Interviewer: The target is NADH-quinone oxidoreductase subunit NuoE, with this sequence: MADGCRCQAQDQVDFSAVDRIIAEHGAGAGSLIPVLQLTQEAYGYLPAAVIERIAASLAVPATTVYGVATFYAQFRLRPMGKHTIRACHGTACHVAGADKITEAFERELGIKEGETTPDRMFTLESVACLGCCSLAPVAMIGEETYGRLSGDKVAAILRDIRKAESNNGK

The starting minibinder is: GPFDQQIDYLQMLTNDELYDFIVNEGQRILERARKRGISLEEMREFVDRMIALAEKRGNERAVAAAKELKEYLNQ

Folding the sequences together gives this model.
Amino acid sequence: MADGCRCQAQDQVDFSAVDRIIAEHGAGAGSLIPVLQLTQEAYGYLPAAVIERIAASLAVPATTVYGVATFYAQFRLRPMGKHTIRACHGTACHVAGADKITEAFERELGIKEGETTPDRMFTLESVACLGCCSLAPVAMIGEETYGRLSGDKVAAILRDIRKAESNNGK
Amino acid sequence: GPFDQQIDYLQMLTNDELYDFIVNEGQRILERARKRGISLEEMREFVDRMIALAEKRGNERAVAAAKELKEYLNQ
């Protein structure tokens, strides 16, 4: 018995949440942005099948929905990574070298800002301020705050998280 | 242009919805465009197209809001 087969993702899409959101906010084109926002909160991202449902329900061409969604960096068309990295780019962190820290994350993860690693382990985001200016440069990973970052610390932090996930991924 | 699909979306909105979009989302769109490296000239064109759309509809509130957004952009 060989069970290595992976199921096709679109056979099991649950539309109940998006249908409720549309019913509550109205089915006009003017509801598009709030519907996309609430849908992302409900699903964690914007699945292609759900976007097609939104387009049909609001009578907005799917190409227009994609164009609006991809223009706003806050919308994710891919599943979120298990660990969300929020790199601070506030004024204090900028002075302290936040650009170099973001570049270190990008290099170590092999992704650009706003993207999720292919294994869905990490998502990298930039944020304006985390409120921890005395610790600049700062990033949050999940609920943990990491301050006074350097390229070496970024690499070490990511290695430790990957190691812990390998042990827990039993 | 970089704003073509945004303009397509705005053309689908009612007069009240267009006004609400400009007031609530206008600055955010311009700031995201700036972060993406979209030129000031392209952003001005976008706001001018918003003004033209609102004027074509006789949407006086949206015209006023889009002109305020243009002033914000020129700062």
């Amino acid at each position: 018995m060989a069970d290595g087969c992976r199921c096709q993702a679109q056979d099991q899409v649950d539309f109940s949440a998006v249908d409720r959101i549309i019913a509550e906010h109205g089915a006009g084109a003017g509801s598009l942005i709030p519907v996309l926002q609430l849908t992302q909160e409900a699903y964690g991202y914007l699945p292609a099948a759900v976007i097609e449902r939104i387009a049909a329900s609001l009578a907005v061409p799917a190409t227009t929905v994609y164009g609006v969604a991809t223009f706003y960096a806050q919308f994710r068309l891919r599943p979120m990574g298990k660990h969300t990295i929020r790199a601070c780019h506030g004024t204090a962190c900028h002075v302290a070298g936040a650009d170099k820290i973001t570049e270190a994350f990008e290099r170590e993860l092999g992704i650009k800002e706003g993207e999720t690693t292919p294994d869905r382990m990490f998502t990298l985001e930039s944020v304006a301020c985390l409120g921890c200016c005395s610790l600049a440069p700062v990033a949050m990973i999940g609920e943990e705050t990491y301050g006074r970052l350097s390229g070496d610390k970024v690499a070490a932090i990511l290695r430790d998280i990957r190691k812990a996930e390998s042990n827990n991924g039993k | 242009g970089p704003f073509d699909q945004q303009i397509d979306y705005l053309q689908m909105l009612t007069n009240d919805e267009l006004y609400d979009f400009i007031v609530n989302e206008g600055q955010r769109i311009l700031e995201r465009a700036r972060k993406r490296g979209i030129s000031l000239e392209e952003m001005r064109e976008f706001v001018d197209r918003m003004i033209a759309l609102a004027e074509k509809r006789g949407n006086e509130r949206a015209v006023a809001a889009a002109k305020e957004l243009k002033e914000y952009l020129n700062q």

Designer: All structures and binding outcomes here are computational predictions, and none has been measured.

Interviewer: Does R28V increase binding, decrease it or leave it unchanged?

Designer: Predicted binding is about unchanged. Neither arginine nor valine at this helix 2 position touches the target steadily. Binder Phe21 loses its packing on target Ile33, at no evident cost. Arg28 stays.

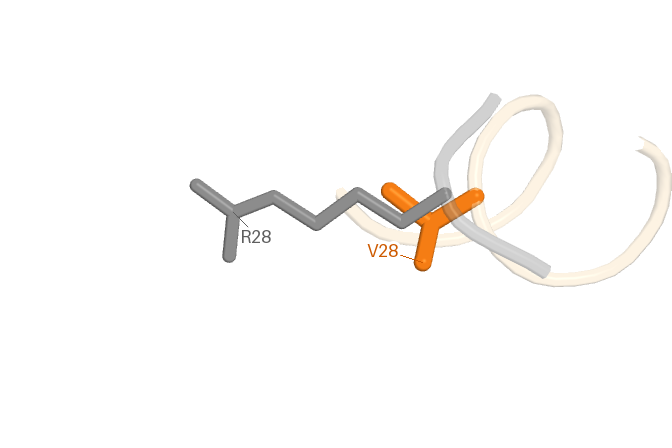
R28V, with no target residue near enough to draw; close-ups show old side chains in gray, new ones in orange and target residues in blue. Each close-up shows one of several predicted models, with close polar atoms joined by dashes; only those that persist from model to model count as bonds in the text.

Interviewer: What does Q5S do to the interaction?

Designer: It tightens the modelled interaction, and this becomes the working design. Both residues pack from helix 1 against target Gly67, so the contacts don't explain the gain. A small serine may simply fit more easily against that glycine.

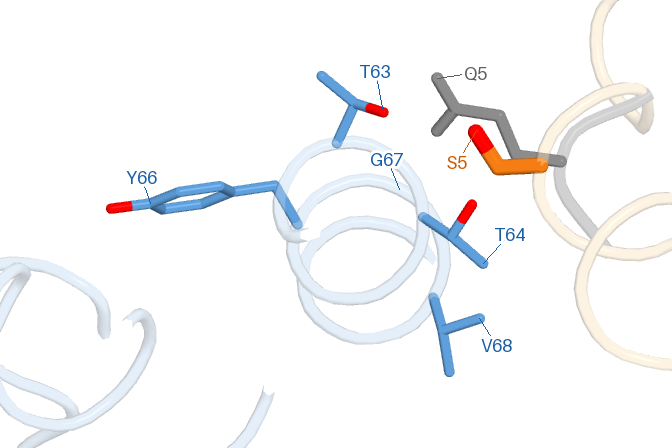
Q5S beside target Thr64, Gly67 and Val68.

Interviewer: Should M12W go into affinity maturation?

Designer: No, it is predicted to undermine binding badly. Met12, in helix 1, rests on target Val60 and Pro61. With tryptophan, no reliable complex emerges; its rigid rings probably cannot fit where flexible methionine does.

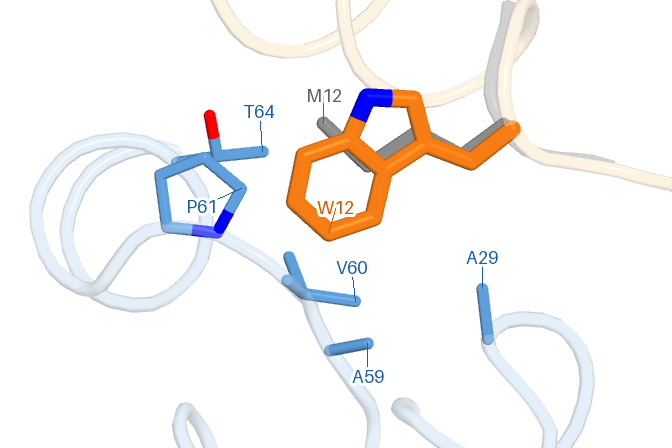
M12W overlaid on the earlier pose, near target Val60 and Pro61.

Interviewer: Is F3Y with Y9K worth pursuing?

Designer: No, predicted binding is far worse, with no dependable pose. In helix 1, Phe3 packs on target Phe71, while Tyr9 packs on target Ala29, Leu32 and Val68 and hydrogen-bonds to Ala29's backbone. Lysine would bring charge into that greasy patch, though the added hydroxyl at position 3 could also hurt.

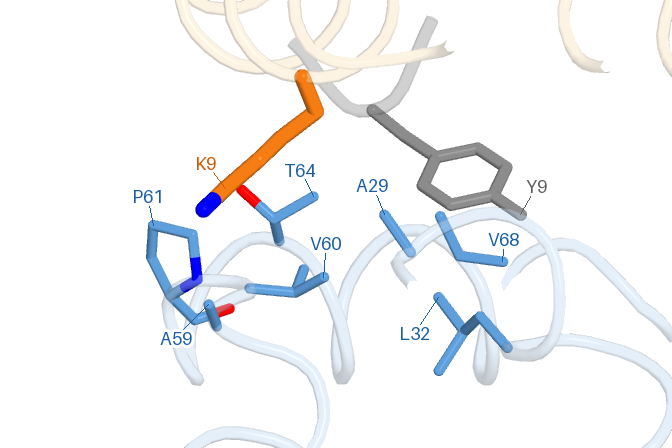
Y9K overlaid on the earlier pose, among target Ala29, Leu32 and Val68.

Interviewer: Any benefit from D8E with L13I?

Designer: None; the pair is a predicted liability. In helix 1, Glu8 hydrogen-bonds to target Thr64, which aspartate only grazes. But in the following loop, Leu13's packing on target Ala29 fades to a brush with isoleucine, and binder Arg28 leaves target Tyr72. The lost packing may outweigh the new bond.

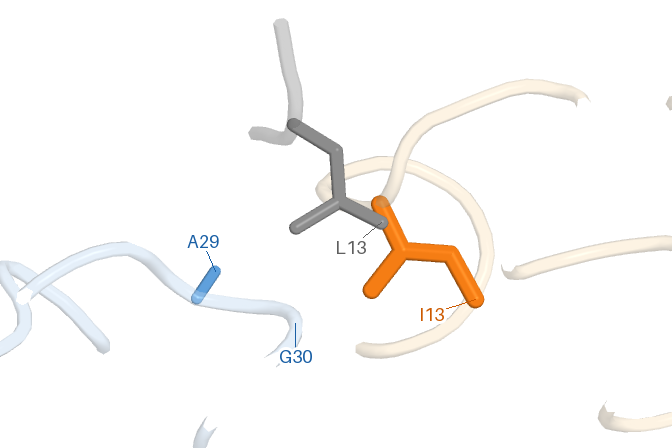
L13I beside target Ala29 and Gly30.

Interviewer: With R32Q, does the binder hold on as well as before?

Designer: Yes, and better in the prediction, so this becomes the working design. Arg32, in helix 2, packs on target Phe71. Glutamine keeps that, adds target Tyr72 and hydrogen-bonds to target Ala73's backbone, which its shorter, neutral side chain seems well placed to reach. Binder Glu17 also gains a hydrogen bond to target Gly30's backbone.

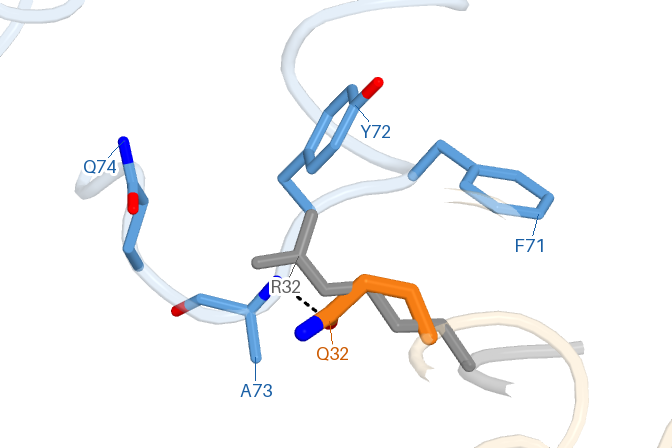
R32Q beside target Phe71, Tyr72 and Ala73.

Interviewer: How would you classify E71A?

Designer: Computed binding is essentially unchanged. The binder's position 71, in helix 4, makes no lasting target contact with either residue. The change is left out.

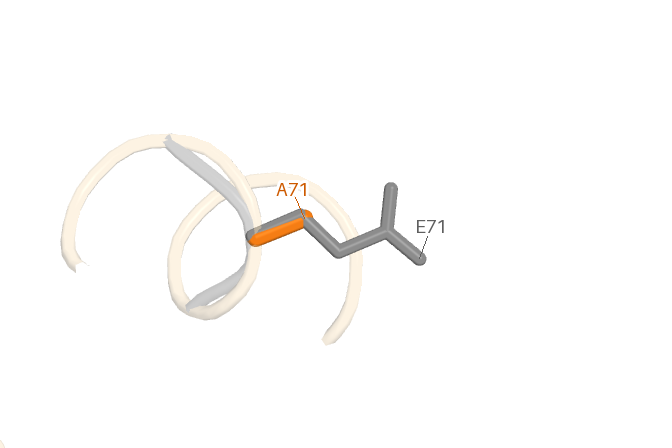
E71A, with the old binder overlaid on the new pose and no target residue close enough to draw.

Interviewer: What does D8A do?

Designer: Nothing notable; the predicted interaction holds. Alanine skims target Thr64 just as aspartate does, so the charge seems dispensable. The working design keeps Asp8.

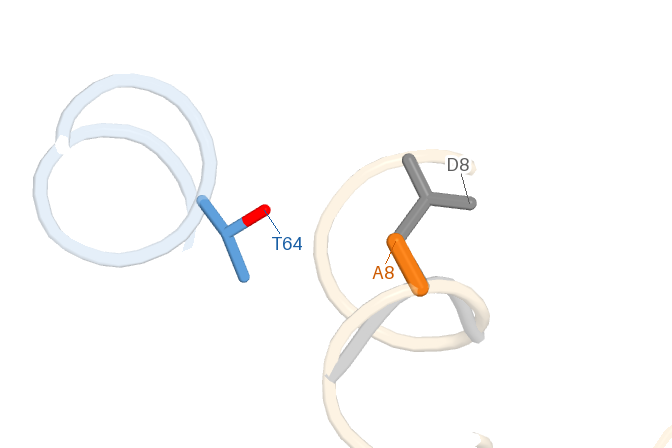
D8A beside target Thr64.

Interviewer: Should Y9F with E17V go forward?

Designer: No, predicted binding falls sharply, and no convincing pose remains. Phenylalanine lacks the hydroxyl of Tyr9, which bonds to target Ala29's backbone. Valine, in helix 2, cannot replace Glu17's side-chain bonding to target Gly30. Both polar anchors on that target stretch probably go, and I can't apportion the blame.

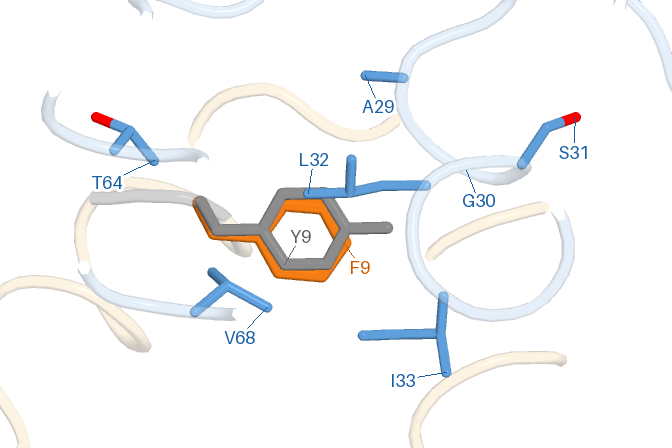
Y9F overlaid on the earlier pose, near target Ala29, Leu32 and Val68.

Interviewer: Is E25P with Q32H worth pursuing?

Designer: No, it is expected to bind far worse. Glu25 grazes target Ile33 and Tyr72; proline loses that and may distort helix 2. His32 packs on target Tyr72 and Ala73 but gives up glutamine's backbone bond and Phe71 contact. Binder Ile29 gains packing on Tyr72, while Arg28 loses it and Glu17's hydrogen bond disappears. Either change could be responsible.

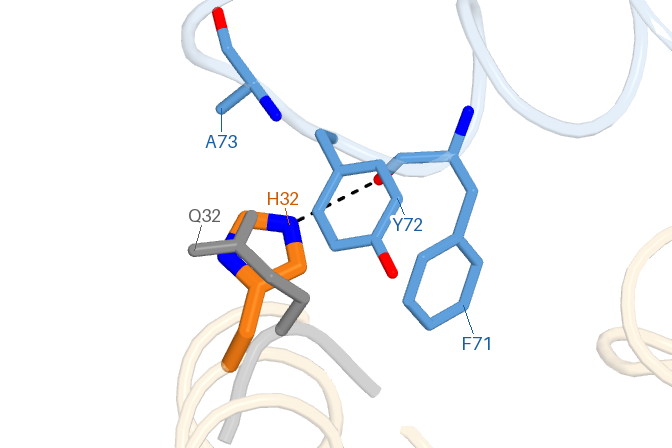
Q32H beside target Phe71, Tyr72 and Ala73.

Interviewer: Any benefit from I29R?

Designer: None; it is a large predicted liability. Ile29, in helix 2, packs on target Phe71. Arginine instead lies against target Tyr72 and hydrogen-bonds to target Gln74. Binder Gln32 also loses Phe71, Arg28 loses Tyr72, and Glu17 loses its hydrogen bond. A long, charged residue here seems to unsettle the surrounding packing.

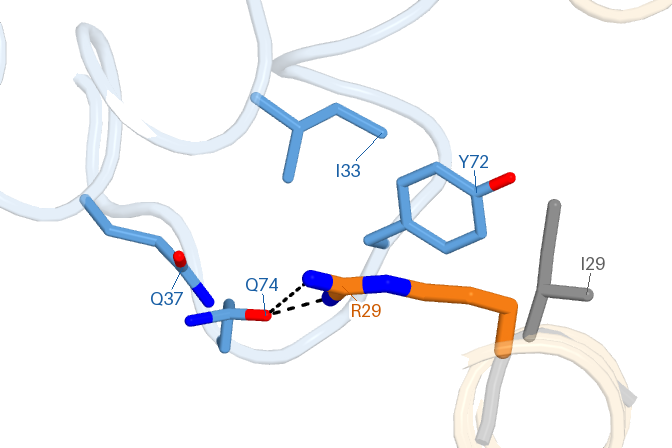
I29R near target Tyr72 and Gln74, with the old binder overlaid on the new pose.

Interviewer: Does the binder hold on as well with E17R and F21R?

Designer: No, far less well in the prediction, which finds no trustworthy pose. Glu17 packs on and bonds to target Gly30, while Phe21, also in helix 2, brushes target Tyr72. Reversing one charge and replacing a ring with another charge could each be disruptive.

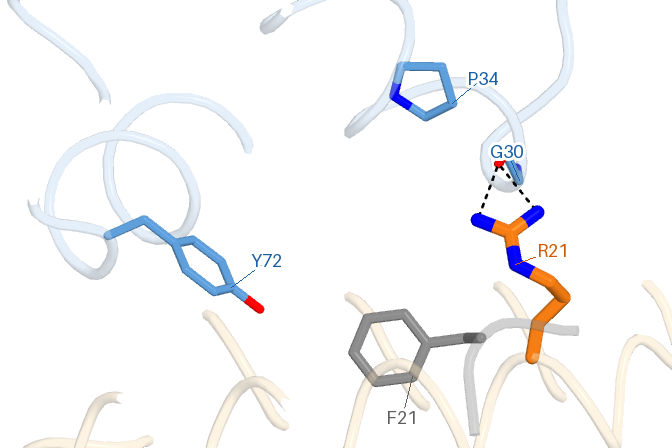
F21R near target Gly30, Pro34 and Tyr72.

Interviewer: Which way does Q6I with R36K move binding?

Designer: Predicted binding increases, and both enter the working design. Ile6, in helix 1, keeps glutamine's packing on target Val68 and Phe71; Lys36, in helix 2, keeps arginine's on Phe71. Binder Glu25 gains a hydrogen bond to target Tyr72, and Ile29 now packs there too. Isoleucine plausibly suits its hydrophobic neighbors better, but neither change can take sole credit.

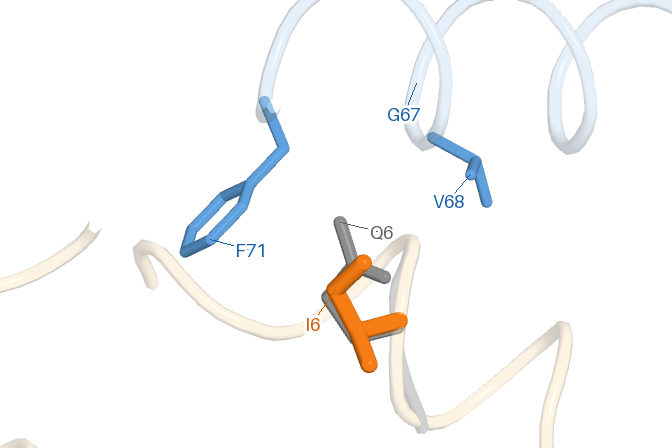
Q6I beside target Gly67, Val68 and Phe71.

Interviewer: What does I38P do to the interaction?

Designer: It loosens the modelled interaction. Ile38 packs on target Phe71 from the loop after helix 2. Proline loses that contact, and binder Gln32 and Lys36 also leave the ring, perhaps because the loop changes shape.

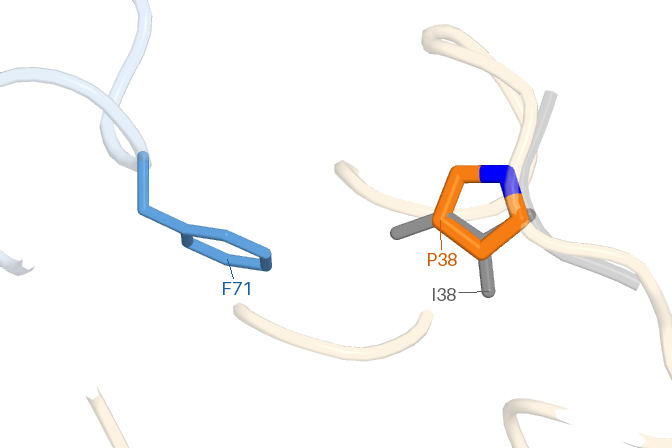
I38P beside target Phe71.

Interviewer: Should I29V go into maturation?

Designer: It's optional, as predicted binding seems unaffected. Valine keeps target Phe71 but loses target Tyr72, which binder Glu25 now packs against. Unlike arginine, a smaller hydrophobic residue appears to suffice. Ile29 stays.

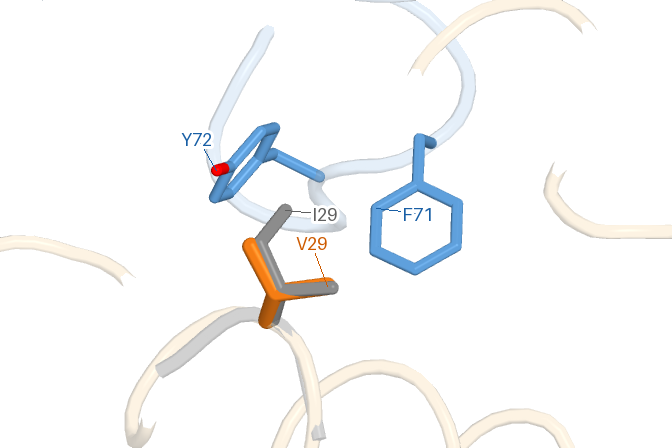
I29V beside target Phe71 and Tyr72.

Interviewer: Is I7M worth pursuing?

Designer: Not for binding, which is predicted to stay level. Although position 7 lies in helix 1, neither residue engages the target steadily.

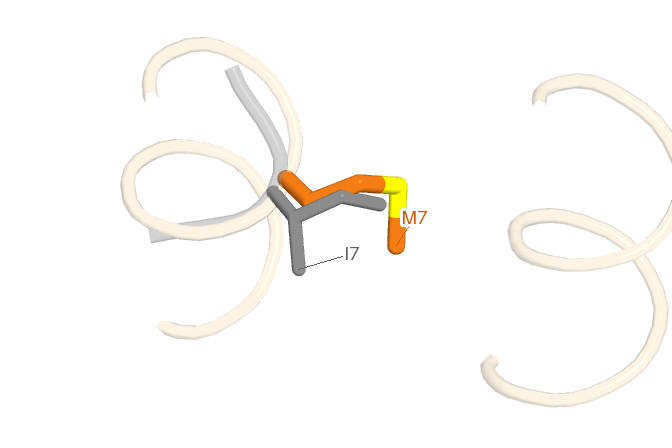
I7M, with no target residue close enough to draw.

Interviewer: Any benefit from I29V with V63I?

Designer: No predicted benefit or harm, so neither is kept. Val29 again holds target Phe71 without Tyr72, and the binder's position 63, in helix 4, has no stable target contact either way. Binder Arg28 gains a hydrogen bond to target Gln74, to no apparent effect.

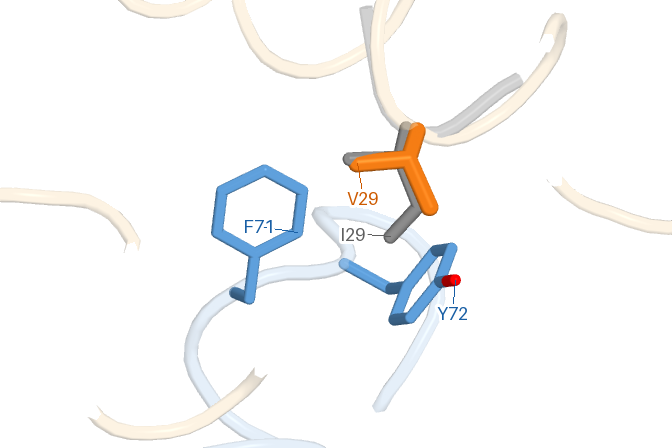
I29V beside target Phe71 and Tyr72, in the design that also carries V63I.

Interviewer: Does the binder hold on as well with D8E alone?

Designer: Yes, about as well in the prediction, and Asp8 stays. Glutamate here only skims target Thr64, like aspartate. That points toward L13I as the earlier pair's problem, though the working design has since changed.

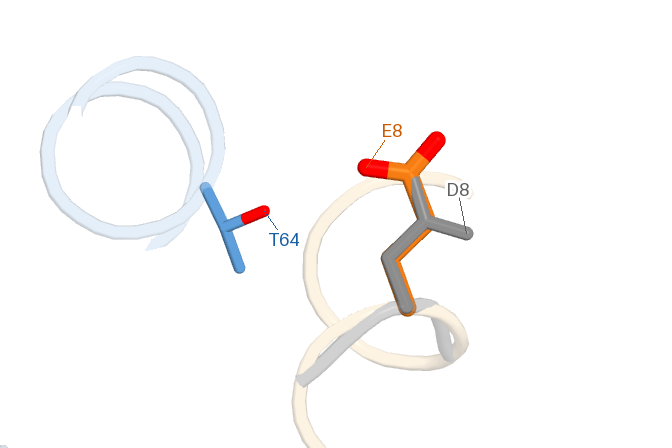
D8E beside target Thr64.

Interviewer: Which design is best overall?

Designer: The one carrying Q5S, Q6I, R32Q and R36K. It is predicted to bind far better than the start, with a confidently modelled interface: GPFDSIIDYLQMLTNDELYDFIVNEGQRILEQARKKGISLEEMREFVDRMIALAEKRGNERAVAAAKELKEYLNQ

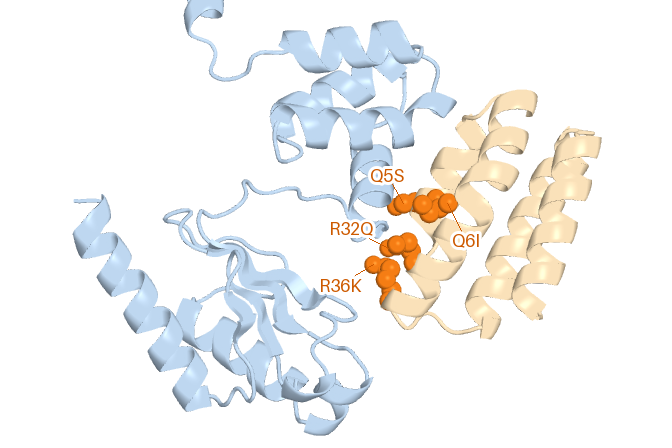
The final complex, with the target pale blue, the binder pale orange and side chains that differ from the start as orange spheres.

Interviewer: What does this target want from a binder?

Designer: The predictions favor surrounding target Phe71 with hydrophobic groups: binder Phe3, Ile6, Ile38, isoleucine or valine at 29, and Lys36's aliphatic stem. They favor glutamine at 32, reaching target Ala73's backbone, and a small serine at 5 against target Gly67.

Around target Ala29 and Gly30, they favor keeping binder Tyr9 and Glu17 for backbone hydrogen bonds and Leu13 for packing, with Phe21 and Glu25 by target Ile33, although that evidence comes from paired changes. Flexible Met12 suits target Val60 and Pro61.

They disfavor a bulky ring at binder position 12, arginine at 29, proline at 38 and, less certainly, proline at 25 or positive charge at 9, 17 or 21. Binder positions 7, 8, 63 and 71 appear to matter little, and an extra hydrogen bond does not seem to repay lost packing.